The target is a bacterial carbon monoxide dehydrogenase, possibly a single domain of it.

Target sequence: MIGEGSIELDGAAEHIYHALLDPELLQRTIPGCRGFEDQGERRYTALMEAGVGPIKGAFKAKFSVTDVRPSEGYTLQVEGQGTPGSVFGRVTVSLASSAPQRTQLHYAYDVSVSGKIAMVGQRMLDAAAKMVAAQFFKRLHEELAAR

Starting antibody Fv, numbered sequentially along each chain: VH: QVQLVQSGAEVKKPGSSVKVSCKASGGTFSSYIIGWVRQAPGQGLEWVGSVLPKSGTANYARKFQGRVTITADKSSNIAYMELTSLRFEDTAVYYCARTEYEEIGGIIYYGGRGMDVWGQGTTVTVSS VL: QSALTQPPSASGSPGQSVTISCTGTYNDPGFFGRVSWYQQHAGKVPKLMIFEVSKRPSGVPDRFSGSKSGNTASLTVSGLQAEDEADYYCSSSDNRAIPWVFGGGTKLTVL

Backbone model:
Amino acid sequence: MIGEGSIELDGAAEHIYHALLDPELLQRTIPGCRGFEDQGERRYTALMEAGVGPIKGAFKAKFSVTDVRPSEGYTLQVEGQGTPGSVFGRVTVSLASSAPQRTQLHYAYDVSVSGKIAMVGQRMLDAAAKMVAAQFFKRLHEELAAR
Amino acid sequence: QVQLVQSGAEVKKPGSSVKVSCKASGGTFSSYIIGWVRQAPGQGLEWVGSVLPKSGTANYARKFQGRVTITADKSSNIAYMELTSLRFEDTAVYYCARTEYEEIGGIIYYGGRGMDVWGQGTTVTVSS
Amino acid sequence: QSALTQPPSASGSPGQSVTISCTGTYNDPGFFGRVSWYQQHAGKVPKLMIFEVSKRPSGVPDRFSGSKSGNTASLTVSGLQAEDEADYYCSSSDNRAIPWVFGGGTKLTVL
Repeated sequence: MIGEGSIELDGAAEHIYHALLDPELLQRTIPGCRGFEDQGERRYTALMEAGVGPIKGAFKAKFSVTDVRPSEGYTLQVEGQGTPGSVFGRVTVSLASSAPQRTQLHYAYDVSVSGKIAMVGQRMLDAAAKMVAAQFFKRLHEELAAR
Repeated sequence: QVQLVQSGAEVKKPGSSVKVSCKASGGTFSSYIIGWVRQAPGQGLEWVGSVLPKSGTANYARKFQGRVTITADKSSNIAYMELTSLRFEDTAVYYCARTEYEEIGGIIYYGGRGMDVWGQGTTVTVSS
Repeated sequence: QSALTQPPSASGSPGQSVTISCTGTYNDPGFFGRVSWYQQHAGKVPKLMIFEVSKRPSGVPDRFSGSKSGNTASLTVSGLQAEDEADYYCSSSDNRAIPWVFGGGTKLTVL
């Protein structure tokens, strides 16, 4: 699955950038996240409940942050394994100020899915990925507004 | 059936400006991204910028930042590209084209079908 | 300079297959999955032939096919016909922003 999206967020690029890399905030914004641990050296693990349609279950995920450009972007390497299957890929994030307190965030993803969850087909996997992103940014917006 | 019809050819002097229009008919104008692509004589295609008519949000190629303004009027289904401080190298055919997008939770997905409908092109000639 | 590199020309005889390459200078080939291909006859507007690497719009013959390997996308025209003589452009987006970029174009000659 390959795709990209763009969204405007309230806040300065530096503020958005730091929020996106805050482990405590990420635990509250990532859909289905049950635990989130900082492993040091820009590596993280998470226990997640996720699924598409009838295929659901627990995943153990690993994240690595690479290609860091402070307040401008980074690349997130993702690996997840669980009963429903496996997920492997990356997400590139780019930030640009659109106004003093507005930031345009662009992201691009290339994610491979295997196992039972892949049997739902590419169209349903694409829809699920977009719904997960929408929920993440909704929660991120709520977290940023509460500060 | 979606069609894009552009304004007629223009001859301009260096340092002046030009505003090209692109009228959409058929389909749902608010569900498009209207892109602008130019082609200088004997040259390739070059992306200038785009606008999302629903919100008015525009994006521009870095080369044109500060000289181009791209807008849309939802009530008339017309997109506009204005290029200022014209130079001889701005002589080109300017095309508008549309691509469809999805919006989910405020996220704009530019994916799908590429630029599948093109206007006829507008020749802009910059000469003294 | 274009971030997408195409050969300036290609040629083939009627009935043969011709492949036109499009190589990105972007270091992350996984984000090269939104490649589109456009055909432009002399004096005409561009026409979308392939989108999302390998998908054909309605009305485009199945002798036009697209593929990708690493940082290189390919357009293959099989069963080459005289009317396939045109300029061909690839297009894709940069993973750091939403600019559309075009390759420099390939002039396909049918011999």

All structures and outcomes here are computed, and none has been tested experimentally.

The first step is VH p.Tyr109Trp in CDR-H3, where tyrosine rests against target Glu4, Gly5 and Lys130 and hydrogen-bonds to target Tyr107. Due to this mutation, the predicted interaction is undermined relative to the starting design, which remains the template. No reliable placement emerges. Tryptophan lacks the hydroxyl and may be too broad for this spot between strand and helix.

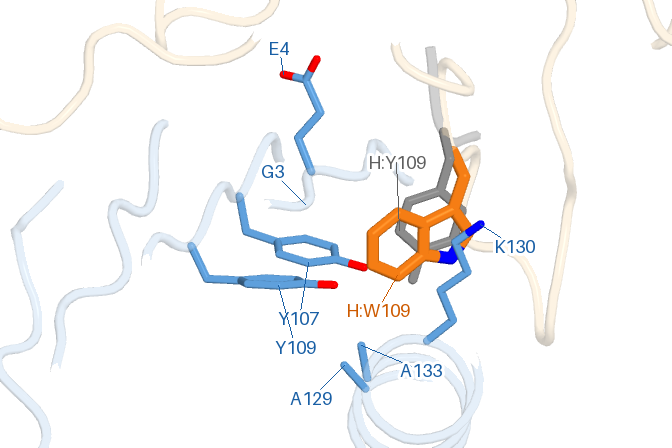
VH p.Tyr109Trp near target Glu4, Tyr107 and Lys130, with the old side chain gray, the new one orange and target residues blue. Each close-up shows one of several predicted models, with close polar atoms joined by dashes; the description keeps to bonds found in a majority of the models.

Next, VH p.Ile104Tyr is paired with VH p.Tyr109Leu. Both original CDR-H3 residues touch target Lys130, and VH Tyr109 also bonds to target Tyr107. Against the target, this variant is predicted to perform worse than the template. Its position is uncertain. Leucine gives up both ring and hydroxyl, a plausible cost, but the two mutations cannot be judged separately.

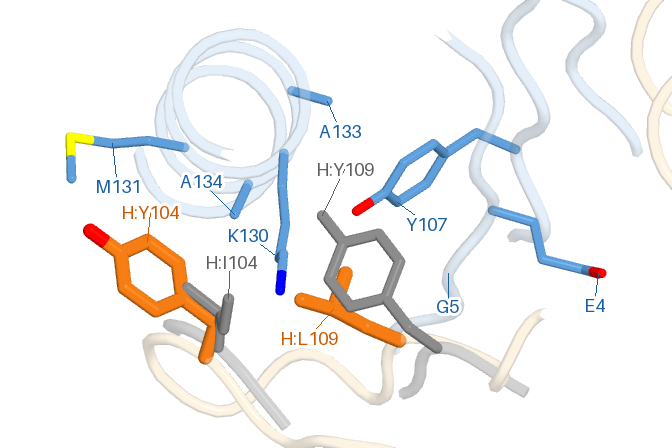
VH p.Ile104Tyr and VH p.Tyr109Leu near target Tyr107, Lys130 and Met131.

VH p.Glu102Tyr comes with VL p.Gly30Phe. The CDR-H3 glutamate forms a salt bridge with target Lys130, while the CDR-L1 glycine grazes target Ile2. This variant is expected to bind less strongly than the template. It has no dependable pose, and either the lost charge pair or the added bulk in CDR-L1 could be responsible.

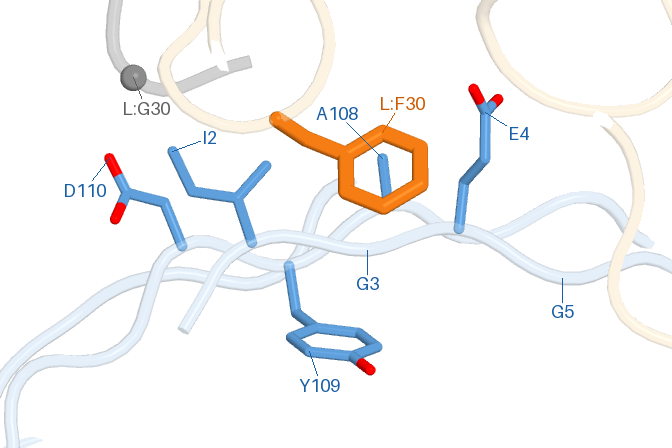
VL p.Gly30Phe, overlaid on the template's pose, near target Ile2, Ala108 and Asp110.

VH p.Ile107Tyr changes a CDR-H3 residue nestled among target Gly5, Ile7, Tyr107, Ala133, Ala134 and Phe137. In the prediction, the mutant looks like a step backward. It cannot be placed with confidence. This largely hydrophobic hollow between sheet and helix probably suits a compact aliphatic group better than a long ring with a polar tip.

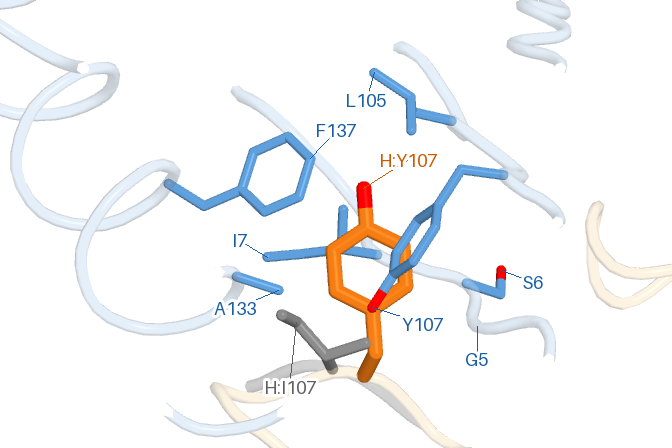
VH p.Ile107Tyr, overlaid on the template's pose, near target Ile7, Tyr107 and Phe137.

VL p.Phe32Ile replaces a CDR-L1 residue with no consistent target contact. With this mutation, predicted binding gets much better, and the variant becomes the template. The isoleucine only brushes target Arg90. VL Arg34 gains contact with target Ile2 but loses its packing and salt bridge with target Glu4, and VL Asn95 loses a backbone hydrogen bond to target His106. These contacts do not explain the gain, though the smaller, branched side chain may let the loop settle differently.

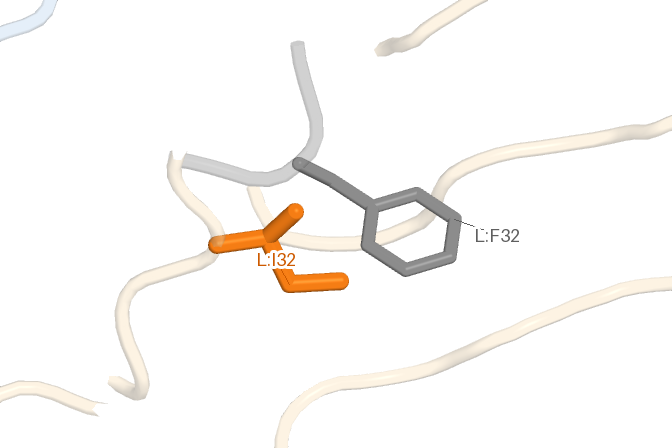
VL p.Phe32Ile, with no target residue close enough to be drawn.

VH p.Gly111Lys adds a side chain where CDR-H3 just reaches target Glu4. Due to this mutation, the modelled interaction is severely undermined. No trustworthy pose results. Lysine might in principle pair with the glutamate, but the loop may need glycine's small size or backbone freedom.

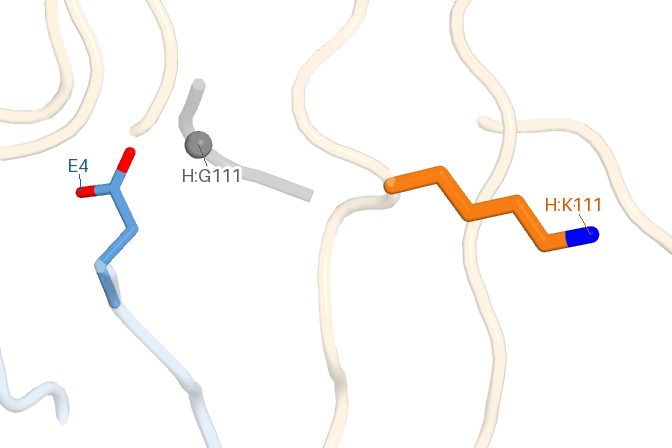
VH p.Gly111Lys, overlaid on the template's pose, near target Glu4.

VH p.Tyr109Trp is now tried alongside the inherited VL Ile32. The tyrosine still touches target Glu4, Gly5 and Lys130 and bonds to target Tyr107. The variant is predicted to perform far worse than the template. Its placement is again unresolved, suggesting that the difficulty lies with tryptophan itself, whichever residue occupies VL position 32.

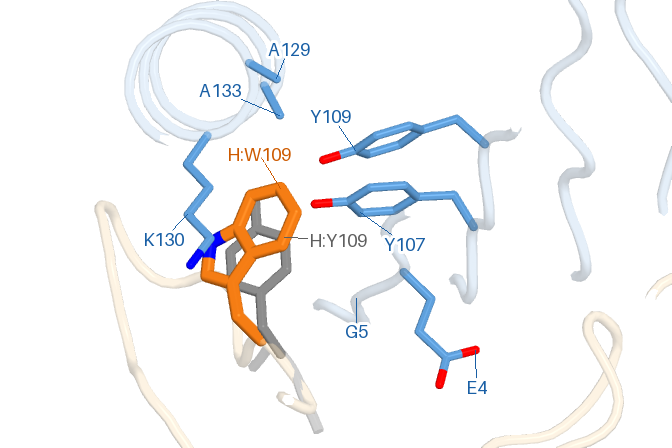
VH p.Tyr109Trp near target Gly5, Tyr107 and Lys130.

The following step combines VH p.Ile104Phe with VH p.Tyr109Trp, enlarging two residues that lie against target Lys130. This variant is expected to bind far less strongly than the template. It has no convincing pose. Since tryptophan alone gives a similar result, little can be learned here about the phenylalanine.

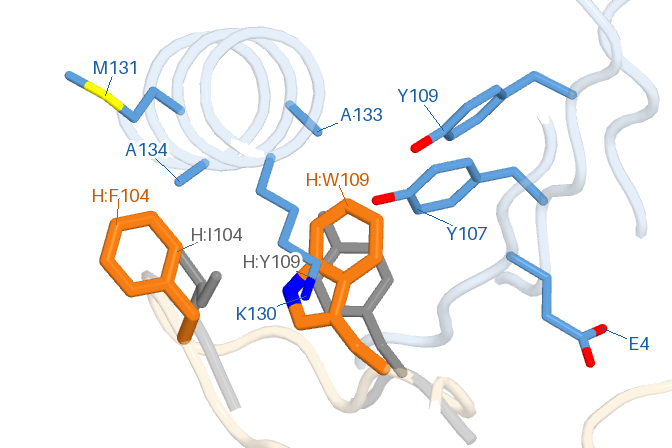
VH p.Ile104Phe and VH p.Tyr109Trp near target Tyr107, Lys130 and Met131.

VH p.Ile104Phe is then paired with VH p.Tyr110Phe, also in CDR-H3. The isoleucine touches target Lys130, and the tyrosine lies against target Ser6. As computed, the double mutant looks like an improvement, and it becomes the template. VH Phe104 spreads over target Lys130, Met131 and Ala134, VH Phe110 keeps the contact with target Ser6, and VL Arg34 gains a backbone hydrogen bond to target Glu4. Wider nonpolar coverage of the helix is a likely reason, although neither mutation is tested alone.

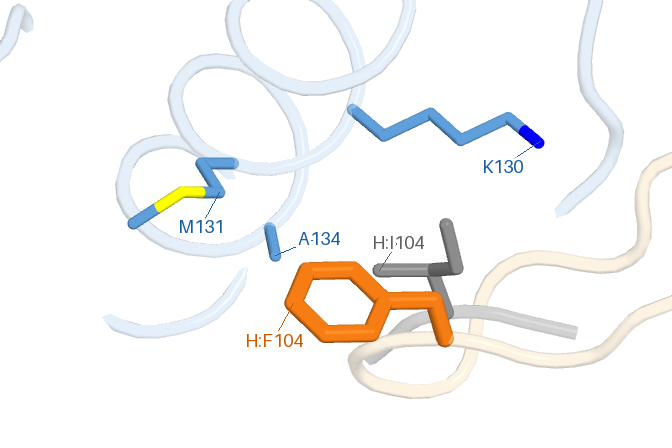
VH p.Ile104Phe near target Lys130, Met131 and Ala134.

VL p.Gly33Asn alters a CDR-L1 glycine that skims target Ile2 and Glu4. When it comes to this mutation, predicted binding gets much worse. The antibody is not reliably positioned. A side chain here may crowd the target's first strand or distort the loop beside VL Arg34.

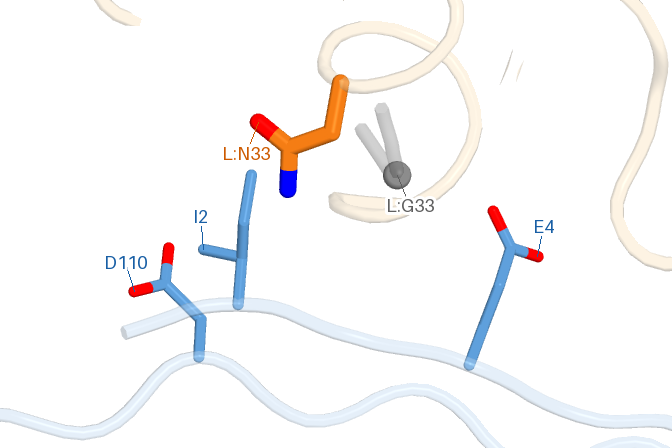
VL p.Gly33Asn near target Ile2, Glu4 and Asp110.

VH p.Tyr109Trp is next joined by VL p.Pro99Arg. In this template, the tyrosine contacts target Gly5 and Lys130 and bonds to target Tyr107, while the CDR-L3 proline lightly touches target His106. Due to the pair, the predicted interaction is greatly weakened. No credible pose is found. Tryptophan could account for that, leaving the arginine's effect unknown.

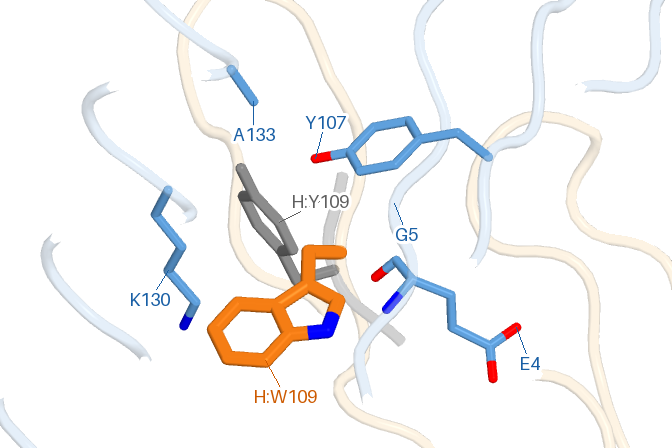
VH p.Tyr109Trp, overlaid on the template's pose, near target Gly5, Tyr107 and Lys130.

VH p.Phe104Met accompanies VL p.Gly30Val. The phenylalanine covers target Lys130, Met131 and Ala134, and the glycine now makes a backbone hydrogen bond to target Arg90. Against the target, this variant is expected to perform far worse than the template. Its pose is indeterminate. Flexible methionine may cover the helix less well, or branched valine may strain CDR-L1, or both.

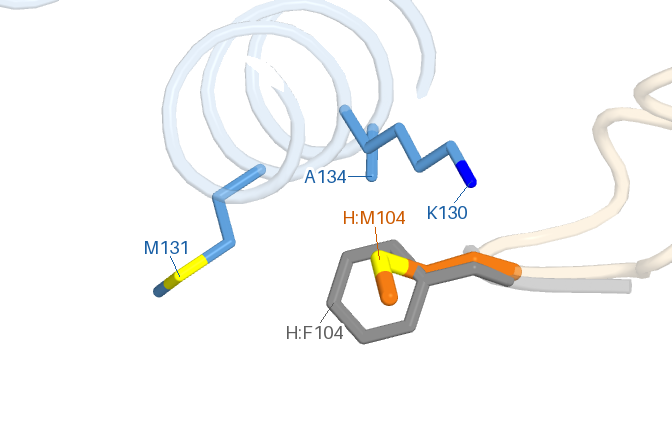
VH p.Phe104Met near target Lys130, Met131 and Ala134.

VL p.Pro29Val replaces a CDR-L1 proline that leans on target Arg90. The variant is predicted to bind less strongly than the template. The antibody shifts, and valine makes no lasting target contact. VL Ile32 now meets target Ile2, Glu4 and Ala108, but VL Arg34 and framework VL Lys68 lose their packing against target Ile2, and VL Arg34 loses its backbone bond to target Glu4. Proline's rigidity probably helps hold the loop in register.

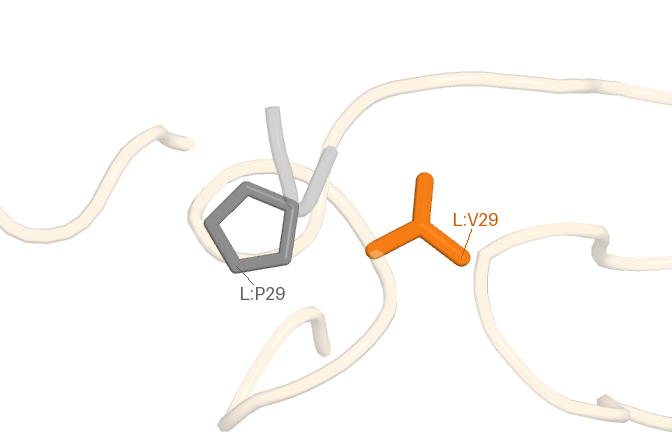
VL p.Pro29Val, with the template overlaid on the variant's pose and no target residue close enough to be drawn.

VL p.Pro99Leu changes the CDR-L3 proline at the edge of target His106. In the model, this mutant looks like a large step backward. The pose moves, and leucine has no stable target contact. VL Phe31 leaves target Ala108 and Asp110, and VL Arg34 loses a hydrogen bond to the backbone of target Ile2. These losses in another loop suggest that the proline's role is structural.

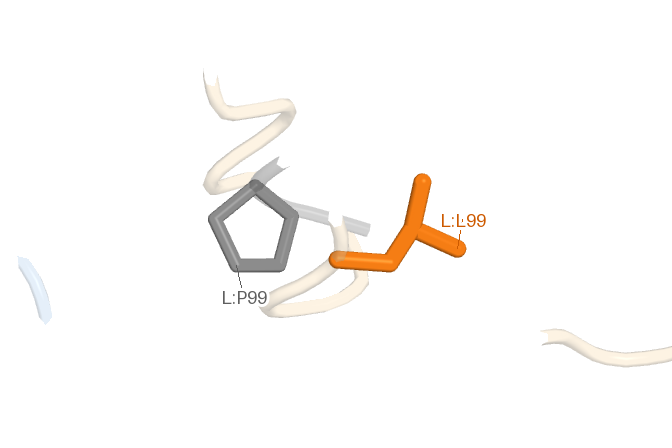
VL p.Pro99Leu, with the template overlaid on the variant's pose and no target residue close enough to be drawn.

VH p.Arg113Gly removes a CDR-H3 side chain that has no persistent target contact. With this mutation, computed binding gets much worse. Glycine makes no steady contact either. VH Phe110 picks up target Glu4 and His106, while VL Arg34 loses its backbone bond to target Glu4 and VL Lys68 leaves target Ile2. The contacts hardly explain so large a drop, but the arginine may brace the loop.

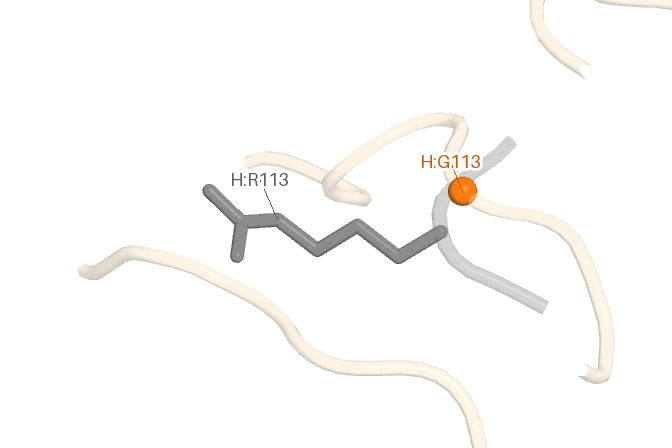
VH p.Arg113Gly, with no target residue close enough to be drawn.

VL p.Gly30Ser adds a small polar side chain to the glycine whose backbone bonds to target Arg90. Due to this mutation, the predicted interaction is undermined. The bond disappears, and serine only grazes target Thr75, Arg90 and Thr92. VL Ile32 reaches target Asp110, but VL Phe31 loses target Ala108 and Asp110, and VL Lys68 loses target Ile2. The loop may need a conformation that favors glycine, consistent with the earlier variants carrying phenylalanine or valine here.

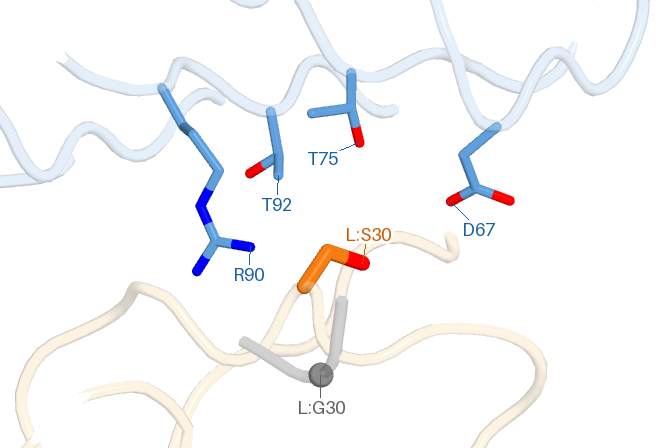
VL p.Gly30Ser near target Thr75, Arg90 and Thr92.

The best design overall carries VL p.Phe32Ile, VH p.Ile104Phe and VH p.Tyr110Phe. It is predicted to be far better than the starting design, with moderate confidence in its interface.

Final sequence: VH: QVQLVQSGAEVKKPGSSVKVSCKASGGTFSSYIIGWVRQAPGQGLEWVGSVLPKSGTANYARKFQGRVTITADKSSNIAYMELTSLRFEDTAVYYCARTEYEEFGGIIYFGGRGMDVWGQGTTVTVSS VL: QSALTQPPSASGSPGQSVTISCTGTYNDPGFIGRVSWYQQHAGKVPKLMIFEVSKRPSGVPDRFSGSKSGNTASLTVSGLQAEDEADYYCSSSDNRAIPWVFGGGTKLTVL

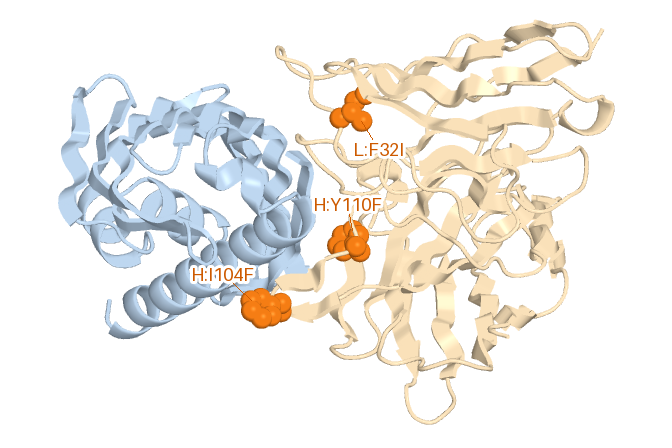
The final complex, with the target pale blue, the binder pale orange and the side chains that differ from the start as orange spheres.

Against this target, the predictions favor a CDR-H3 that spans the first strand and the helix. They favor compact, hydrophobic VH Ile107 beside target Ile7 and Phe137, and a ring with a hydroxyl at VH Tyr109, which bonds to target Tyr107. VH Ile108 pairs backbones with target Ser6, and acidic VH Glu102 complements target Lys130, though neither is tested alone. Phenylalanines at VH 104 and 110, over the helix and target Ser6 respectively, are supported as a pair.

In VL, the predictions favor isoleucine over phenylalanine at position 32 and an otherwise unchanged CDR-L1. VL Pro29, Gly30 and Phe31 meet target Arg90, VL Phe31 also covers target Ala108 to Asp110, and VL Arg34 holds target Ile2 and Glu4. Untested polar contacts include VL Lys68 with target Asp110, VL Ser93 with target Glu4, VH Thr57 with target Glu8 and VH Asn59 with target Gln104. The closeness of like charges on VL Arg96 and target Arg69 is also unexplored.

The predictions disfavor tyrosine at VH 107, tryptophan at VH 109, and the side chains tried in place of VH Gly111, VL Gly30 and VL Gly33. They also favor keeping VL Pro29, VL Pro99 and VH Arg113, which probably shape the loops despite limited or no direct contact with the target.